# Shaping an antibody against an AcrR family regulator

A glutamate on the target, an AcrR family transcriptional regulator from Pseudomonadota, sits among serine and arginine side chains of the starting antibody Fv. What does the surface around it ask of a binder?

Target: MTLDQIAQAGLKLFIENGYEATTLDAIAAAAGISRRTFFYYLKSKEEVLLAHESGNIPRLLRPTFLKQAPEQSPFDAARKTFLTLASLYETEESVMADRILRSIETLRLRKEALHIQLEAVLAEAMYELWPDPIRRPALRLAAMMAMGTLRFAKDNWRLDDAARPLTHYIDEAFDLLDQQSNRCAETDQGAKG

Starting Fv: VH: EVQLQQSGAELVRAGSSVKMSCKASGYTFTLHSINWVKQRPGQGLEWIGYISPRSGYAKYNEKFKGKTTLTVDKSSSTAYMQLRSLTSEDSAVYFCARRDSIFIPQALAYWGQGTTLTVSS VL: DIQMTQTTSSLSASLGDRVTISCRASQDLIIGANWYQQKPDGTVKLLIYYASKLQSGVPSRFSGSGSGTDYSLTISNLEQEDIATYFCQQYLGYRFTFGGGTKLEIK

In silico complex, binder last:
């Protein structure tokens, strides 16, 4: 019996019966384990849902980012990192887990705190990839903007009911970011021309 | 028990189209994408694309865009693949396959038995 | 984009042997390669995921190892039922990429 098997049993019950109606005893029974064995792996039924939603994203964000070529801009490196992680972890089950998570106000608030944590992880990874201390304020800002762009992408993905893969929305969001930055630069260049 | 049951062997003329099926059972059809894989005789496995039964969204390997159309019928828990403008290069076994769970790496844990397509001149 | 290379296309071994099949990715895999068995009748089965994790119902004589770009599948104590073709695979960008396969035959 693994954590994955217990969490999968819990997610199935949440989808079929609703989050609030699903008890820890029901999850344990569906997984074929005792209540005591459940608590060996998980502290709460909330953790079942968060394990599906985030997986080991904070743990994978840094090593995935550090594989990027340092010749890229911070935004291009972040974009590729987000595309990679999204393509690894988005499944039909994760779409449903996200819907359940969003329907619960306390879990939505915890997800916002996770985004702040991920921003710090991304900033530190940027400092490692580009160690010149003069760059650190710009890199911190870049990490904040990259996470904001990801949030915008996820908001659009949710509004569109996940009709397309999350990577489609990440690409659109980063294209818009590029257009806004290049629009300011192109306006300066266009005034000359 | 998760099962993917594919339609029977097809013998078709070059230039025509064929539509084959993959009927899913033992799980909630809309919670897992259906992937399609091609295998020519004596050759390896080549991914064609996937379809989301939830949304109907399909993504294709570029090599198969224009050749292939993936669809689903939620009411019968069945995925379909249509191949058009058939040539001898389309003669192959075609598999449908499903990913495992959200917690396991993106691996194809469940496979149909395959549908053999023979394209005659 | 990622190519999966199995340079050995066929391999012969005796019953009871220890057999290792190799696979190389063209770039570092973040979560590792998966391994599949295709029996002579054409049926395909997942053996190993996450480079080294054994799929449920797969005999313990199968094991996987590797990281980065280099992966291997090992069969200890080879049995007659292990006659098959073995494929490595990776997943990125919603795409599955397979190695060319290694056909295993019993001497």
């Amino acid at each position: 019996m693994t954590l994955d098997q217990i969490a999968q049993a819990g997610l199935k019950l949440f989808i079929e019966n609703g989050y609030e109606a699903t008890t820890l005893d029901a999850i344990a029974a569906a997984a074929g384990i005792s209540r005591r064995t459940f608590f060996y792996y998980l502290k709460s039924k909330e953790e079942v849902l968060l394990a599906h939603e985030s997986g080991n994203i904070p743990r994978l964000l840094r090593p995935t980012f550090l594989k990027q070529a340092p010749e890229q801009s911070p935004f291009d490196a972040a974009r590729k990192t987000f595309l990679t992680l999204a393509s690894l972890y988005e499944t039909e089950e994760s779409v449903m887990a996200d819907r359940i998570l969003r329907s619960i106000e306390t879990l939505r608030l915890r997800k916002e705190a996770l985004h702040i944590q991920l921003e710090a992880v991304l900033a530190e990874a940027m400092y490692e990839l580009w160690p010149d201390p003069i760059r650190r304020p710009a890199l911190r800002l870049a990490a904040m903007m990259a996470m904001g762009t990801l949030r915008f992408a996820k908001d659009n993905w949710r509004l569109d009911d996940a009709a397309r893969p999350l990577t489609h929305y990440i690409d659109e969001a980063f294209d818009l970011l590029d257009q806004q930055s290049n629009r300011c630069a192109e306006t300066d260049q266009g005034a000359k021309g | 028990e998760v099962q993917l049951q594919q339609s029977g062997a097809e013998l078709v003329r070059a230039g025509s189209s064929v539509k084959m099926s993959c009927k899913a059972s033992g799980y909630t059809f809309t919670l897992h994408s259906i992937n399609w894989v091609k295998q020519r005789p004596g050759q390896g496995l080549e991914w064609i694309g996937y379809i989301s039964p939830r949304s109907g969204y399909a993504k294709y390997n570029e090599k198969f865009k224009g050749k292939t159309t993936l669809t689903v019928d939620k009411s019968s828990s069945t995925a379909y693949m249509q191949l058009r403008s058939l040539t001898s290069e389309d003669s192959a076994v075609y598999f449908c396959a499903r990913r495992d769970s959200i917690f396991i790496p993106q691996a194809l844990a469940y496979w149909g038995q395959g549908t053999t397509l023979t394209v005659s001149s | 984009d990622i190519q999966m290379t199995q340079t050995t296309s066929s391999l012969s071994a005796s019953l009871g042997d220890r057999v290792t099949i190799s696979c190389r990715a063209s770039q570092d895999l973040i979560i590792g390669a998966n391994w599949y068995q295709q029996k002579p009748d054409g049926t395909v089965k997942l053996l190993i995921y996450y480079a080294s994790k054994l799929q449920s119902g797969v005999p313990s004589r199968f094991s996987g190892s590797g990281s980065g770009t280099d992966y291997s599948l090992t069969i200890s104590n080879l049995e007659q039922e292990d006659i098959a073709t073995y494929f490595c695979q990776q997943y990125l960008g919603y795409r599955f990429t397979f190695g060319g396969g290694t056909k295993l035959e019993i001497k």

All structures and binding changes here are a model's predictions, not laboratory observations. Antibody residues are marked heavy or light and numbered sequentially along each chain.

## Step 1: light Tyr91Asp

What happens when aspartate replaces this CDR-L3 tyrosine?

Prediction: Light Tyr91Asp ranks lower than the starting design. The ring rests against target Leu88, which aspartate only grazes, and heavy Arg99 loses its hydrogen bond to the target Glu90 backbone. A short, charged group probably suits this greasy spot poorly.

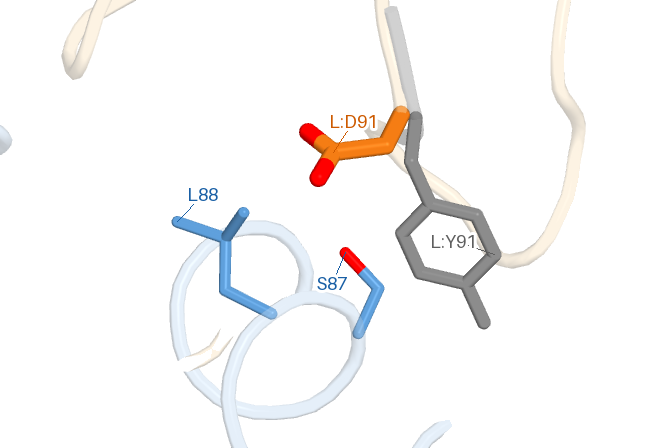
Light Tyr91Asp beside target Ser87 and Leu88, with the old side chain gray, the new one orange and target residues blue. These views use one predicted model apiece and draw its polar contacts as dashes; the discussion ignores those that don't recur across predictions.

## Step 2: heavy Arg54Tyr

How does a ring compare with arginine in CDR-H2?

Prediction: Heavy Arg54Tyr scores level with the start, which is retained. Arginine forms a salt bridge with target Glu92, our opening glutamate, and hydrogen-bonds to the backbone of target Asp161 and Ala162, but lies near the like-charged target Arg99. Tyrosine gives up the bridge and hydrogen-bonds to target Arg99 and Asp161, apparently an even trade.

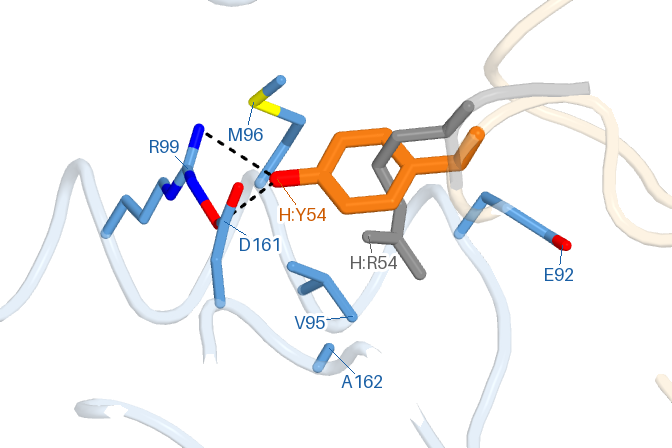
Heavy Arg54Tyr among target Glu92, Val95, Met96, Arg99, Asp161 and Ala162.

## Step 3: heavy Ser55Gln and heavy Ile102Val

Suppose one side chain grows while another shrinks?

Prediction: With heavy Ser55Gln and Ile102Val, predicted affinity falls far below the start's. Beforehand, the CDR-H2 serine touches target Ala163, and the CDR-H3 isoleucine lies against target Glu93 and Ser94. The variant cannot be placed reliably, so contacts cannot explain the fall.

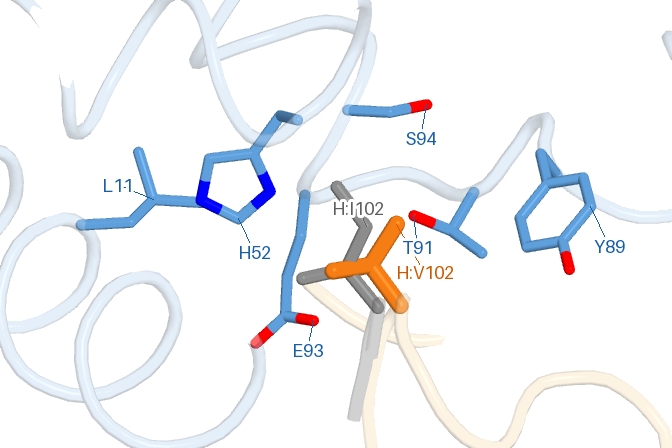
Heavy Ile102Val near target His52, Thr91, Glu93 and Ser94.

## Step 4: heavy Tyr50Gln

What does glutamine do at the fringe of the interface?

Prediction: Heavy Tyr50Gln underperforms the start in silico. This CDR-H2 tyrosine merely brushes target Pro165, and glutamine finds no lasting partner. Such slight contact explains little; perhaps the ring supports neighbouring antibody loops.

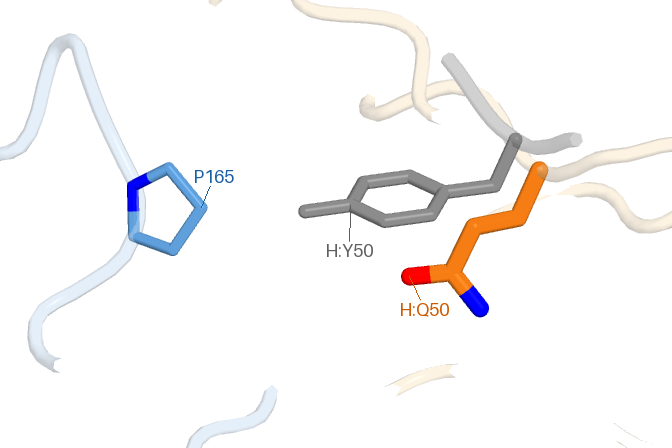
Heavy Tyr50Gln beside target Pro165.

## Step 5: heavy Ser55Asp and light Tyr50Phe

What if CDR-H2 gains a charge and CDR-L2 sheds a hydroxyl?

Prediction: Heavy Ser55Asp with light Tyr50Phe scores far below the start. The serine meets target Ala163 and the tyrosine skims target Tyr89, but no dependable arrangement emerges for their replacements. Heavy Ser55 also changes in step 3, hinting at a tight fit there, though neither step isolates it.

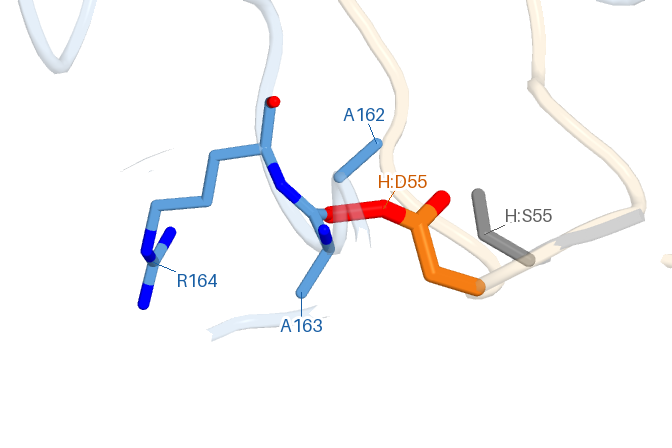
Heavy Ser55Asp near target Ala162, Ala163 and Arg164.

## Step 6: heavy Ser52Gly

How does glycine fare next to the target's glutamate?

Prediction: Heavy Ser52Gly is a poorer predicted binder than the start. The serine's hydrogen bond to target Glu92 disappears, as does that of heavy Ser33. New contacts, including a salt bridge from heavy Arg54 to target Asp161, seemingly cannot make up for stripping hydroxyl partners from the carboxylate.

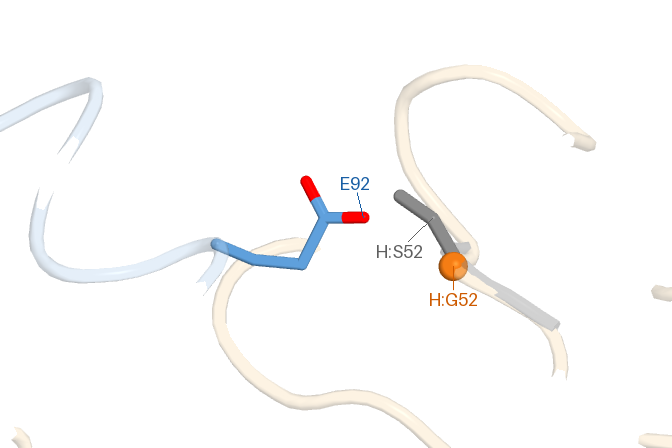
Heavy Ser52Gly beside target Glu92.

## Step 7: light Leu92Gln and light Tyr94Ile

What comes of redistributing polar and greasy groups along CDR-L3?

Prediction: Light Leu92Gln with Tyr94Ile roughly ties with the start and is not adopted. Glutamine keeps little of leucine's contact with target Thr84. Isoleucine loses tyrosine's packing against target Ser87, Pro165 and Thr167 and its hydrogen bond to target Glu90. Either these matter little, or gains such as light Ile30 meeting target Thr64 compensate.

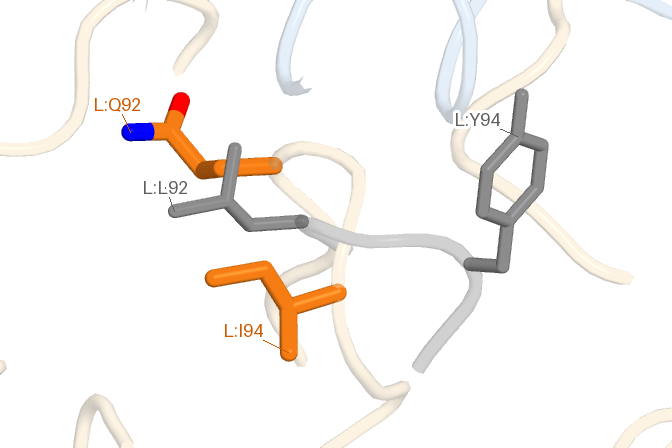
Light Tyr94Ile and Leu92Gln, with the old binder overlaid on the new pose.

## Step 8: heavy Ser101Thr and heavy Ile102Ser

How does CDR-H3 respond to adjacent hydroxyls?

Prediction: Heavy Ser101Thr with Ile102Ser outperforms the start in silico, and both are carried forward. Threonine moves a hydrogen bond from target Gln8 to Asp4 and packs against both. The new serine keeps isoleucine's backbone bond to target Glu93 and adds a hydrogen bond to target His52. Small hydroxyl side chains plausibly suit this polar patch, but neither substitution earns the credit alone.

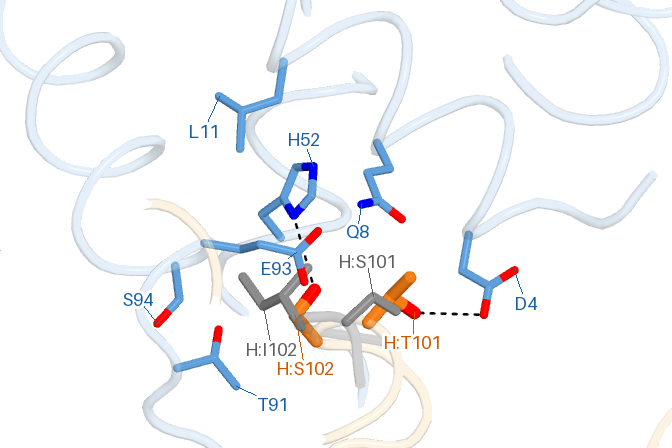
Heavy Ser101Thr and Ile102Ser among target Asp4, Gln8, His52, Thr91 and Glu93.

## Step 9: heavy Ser52Leu and light Tyr91Ser

What if CDR-H2 takes a leucine and CDR-L3 a serine?

Prediction: Heavy Ser52Leu with light Tyr91Ser ranks lower than the best design so far, that of step 8. Leucine touches target Glu92 but cannot hydrogen-bond to it as serine does. The light-chain serine loses tyrosine's bond to the target Ser87 backbone and scarcely reaches target Leu88. Steps 1 and 6 suggest both losses contribute.

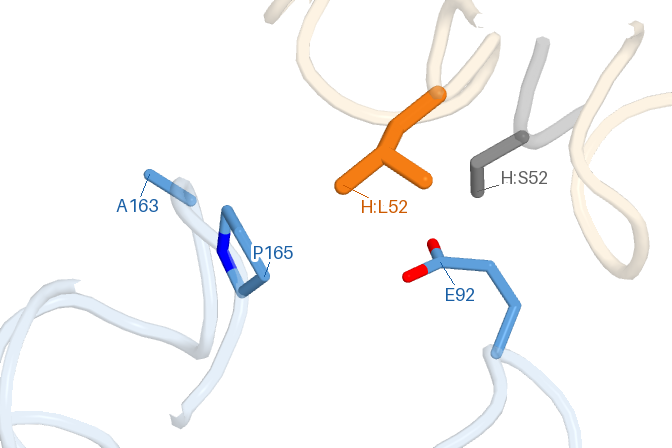
Heavy Ser52Leu near target Glu92, Ala163 and Pro165.

## Step 10: heavy Ser33Pro and heavy Thr101Ala

Where do proline in CDR-H1 and alanine in CDR-H3 lead?

Prediction: Heavy Ser33Pro with Thr101Ala makes a far poorer predicted binder than the step 8 design. The hydroxyls that bond to target Glu92 and Asp4, respectively, are gone. Proline may also distort its loop, but without a trustworthy modelled complex the cause stays open.

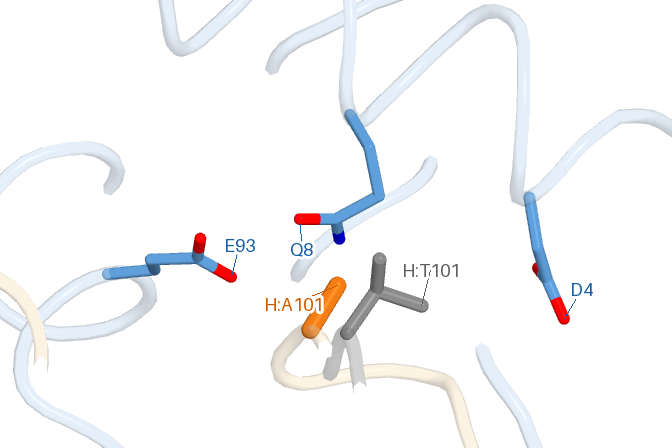
Heavy Thr101Ala near target Asp4, Gln8 and Glu93.

## Step 11: heavy Pro105Val and light Ile30Thr

What about valine in CDR-H3 together with threonine in CDR-L1?

Prediction: Under heavy Pro105Val and light Ile30Thr, predicted affinity falls relative to step 8. Valine loses proline's packing against target Tyr89 and Thr91, while threonine keeps target Leu88 but releases Thr84. Heavy Ser102 also loses its bond to target His52, so proline's rigidity may help position CDR-H3.

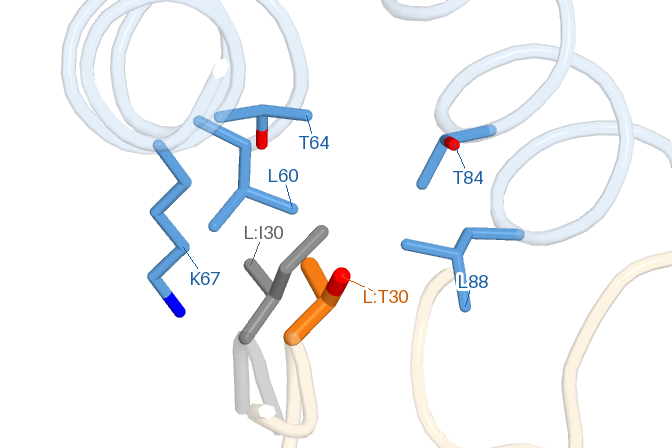
Light Ile30Thr among target Leu60, Thr64, Lys67, Thr84 and Leu88.

## Step 12: heavy Gln106Gly

What follows when this CDR-H3 glutamine becomes glycine?

Prediction: Heavy Gln106Gly scores above the step 8 design and is kept. Glutamine hydrogen-bonds to the target Leu88 backbone, whereas glycine makes no persistent contact. However, heavy Arg99 now bonds to the backbone of target Ser87 and Leu88, and heavy Leu31 pairs backbone to backbone with target Glu93. Extra room or flexibility probably lets these residues settle, outweighing losses such as heavy Ser33's bond to target Glu92.

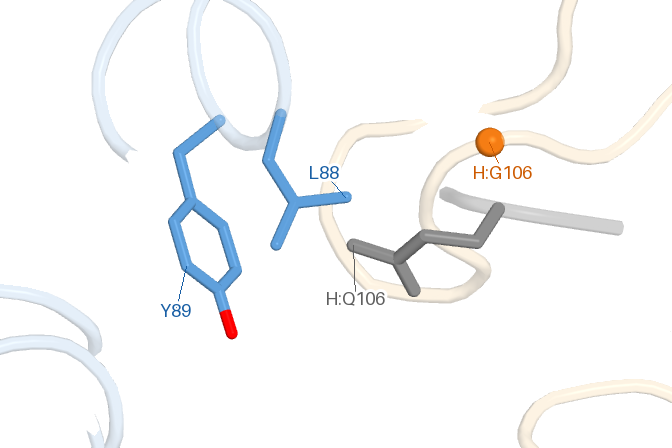
Heavy Gln106Gly beside target Leu88 and Tyr89.

## Step 13: light Ile30Gly and light Leu92Arg

How does the light chain take a glycine and an arginine?

Prediction: Light Ile30Gly with Leu92Arg ranks far lower than the step 12 design. Isoleucine's packing against target Leu60, Thr64 and Lys67 vanishes, along with leucine's against target Thr84. The antibody sits differently, its new arginine forming a salt bridge with target Glu92. Lost packing, added charge or both could drive the shift.

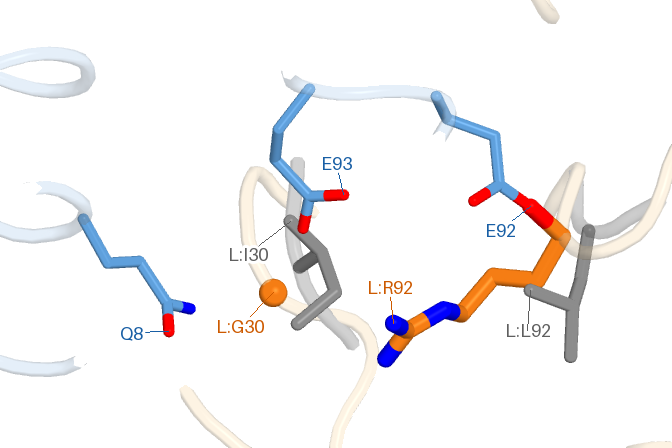
Light Ile30Gly and Leu92Arg near target Gln8, Glu92 and Glu93, with the old binder overlaid on the new pose.

## Step 14: heavy Arg54Gln

How does a neutral amide compare with the CDR-H2 arginine?

Prediction: Heavy Arg54Gln underperforms the best design so far in silico. Glutamine still touches target Glu92 and Val95, bonding to the former's backbone, but loses the salt bridge and the bonds to target Asp161 and Ala162. Since neutral tyrosine holds level in step 2, reaching the target's Asp161 loop may matter more than charge itself.

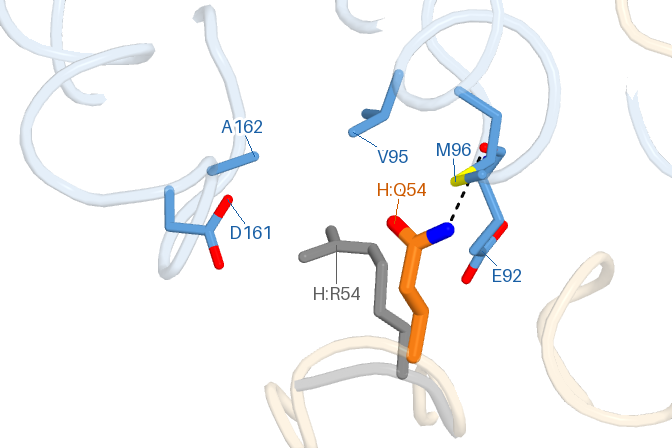
Heavy Arg54Gln among target Glu92, Val95, Met96, Asp161 and Ala162.

## Step 15: heavy Thr101Ser and light Asp28Arg

What if serine returns to CDR-H3 while a CDR-L1 charge flips?

Prediction: Heavy Thr101Ser with light Asp28Arg scores below the step 12 design. Serine hydrogen-bonds to target Gln8 but lacks threonine's contact with target Glu93. Arginine replaces aspartate's salt bridge to target Lys67 with a backbone hydrogen bond. Placing like charges together is a plausible cost, though it is not tested alone.

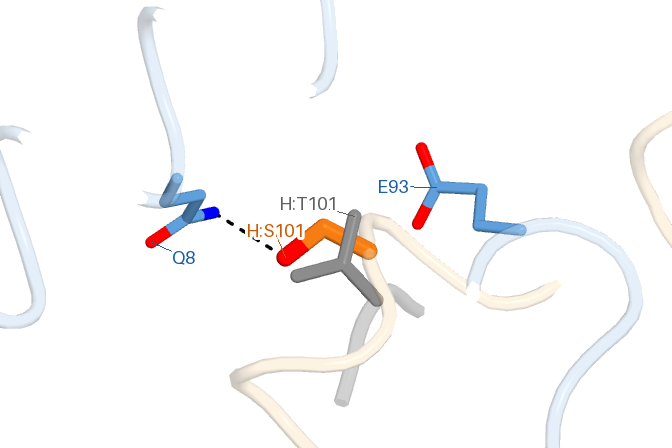
Heavy Thr101Ser beside target Gln8 and Glu93.

## What does this target want?

The overall best is the step 12 design, which carries heavy Ser101Thr, Ile102Ser and Gln106Gly and is a far better predicted binder than the start.

Its sequence: VH: EVQLQQSGAELVRAGSSVKMSCKASGYTFTLHSINWVKQRPGQGLEWIGYISPRSGYAKYNEKFKGKTTLTVDKSSSTAYMQLRSLTSEDSAVYFCARRDTSFIPGALAYWGQGTTLTVSS VL: DIQMTQTTSSLSASLGDRVTISCRASQDLIIGANWYQQKPDGTVKLLIYYASKLQSGVPSRFSGSGSGTDYSLTISNLEQEDIATYFCQQYLGYRFTFGGGTKLEIK

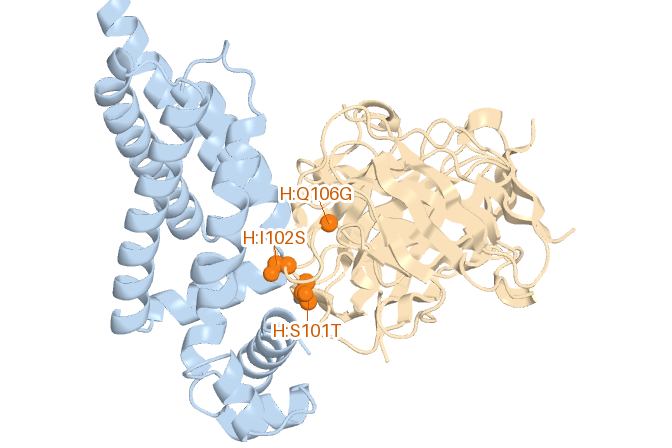
The whole final complex, target pale blue and binder pale orange, with side chains that differ from the start as orange spheres.

Around target Glu92, the predictions favor a hydroxyl at heavy 52 and a long hydrogen-bonding side chain, arginine or tyrosine, at heavy 54. In CDR-H3 they favor threonine and serine together at heavy 101 and 102, and glycine at heavy 106, with heavy Arg99 gripping the target backbone. Heavy Phe103, never varied, and heavy Pro105 supply packing.

On the light chain, they favor an aromatic at 91 against target Leu88 and, judging from paired substitutions, hydrophobic bulk at 30 and an acid at 28 facing target Lys67.

They disfavor shrinking light Tyr91, removing heavy Ser52's hydroxyl and placing glutamine at heavy 50 or 54. With less certainty, they also warn against larger residues at heavy 55, proline at heavy 33 and arginine at light 28 or 92.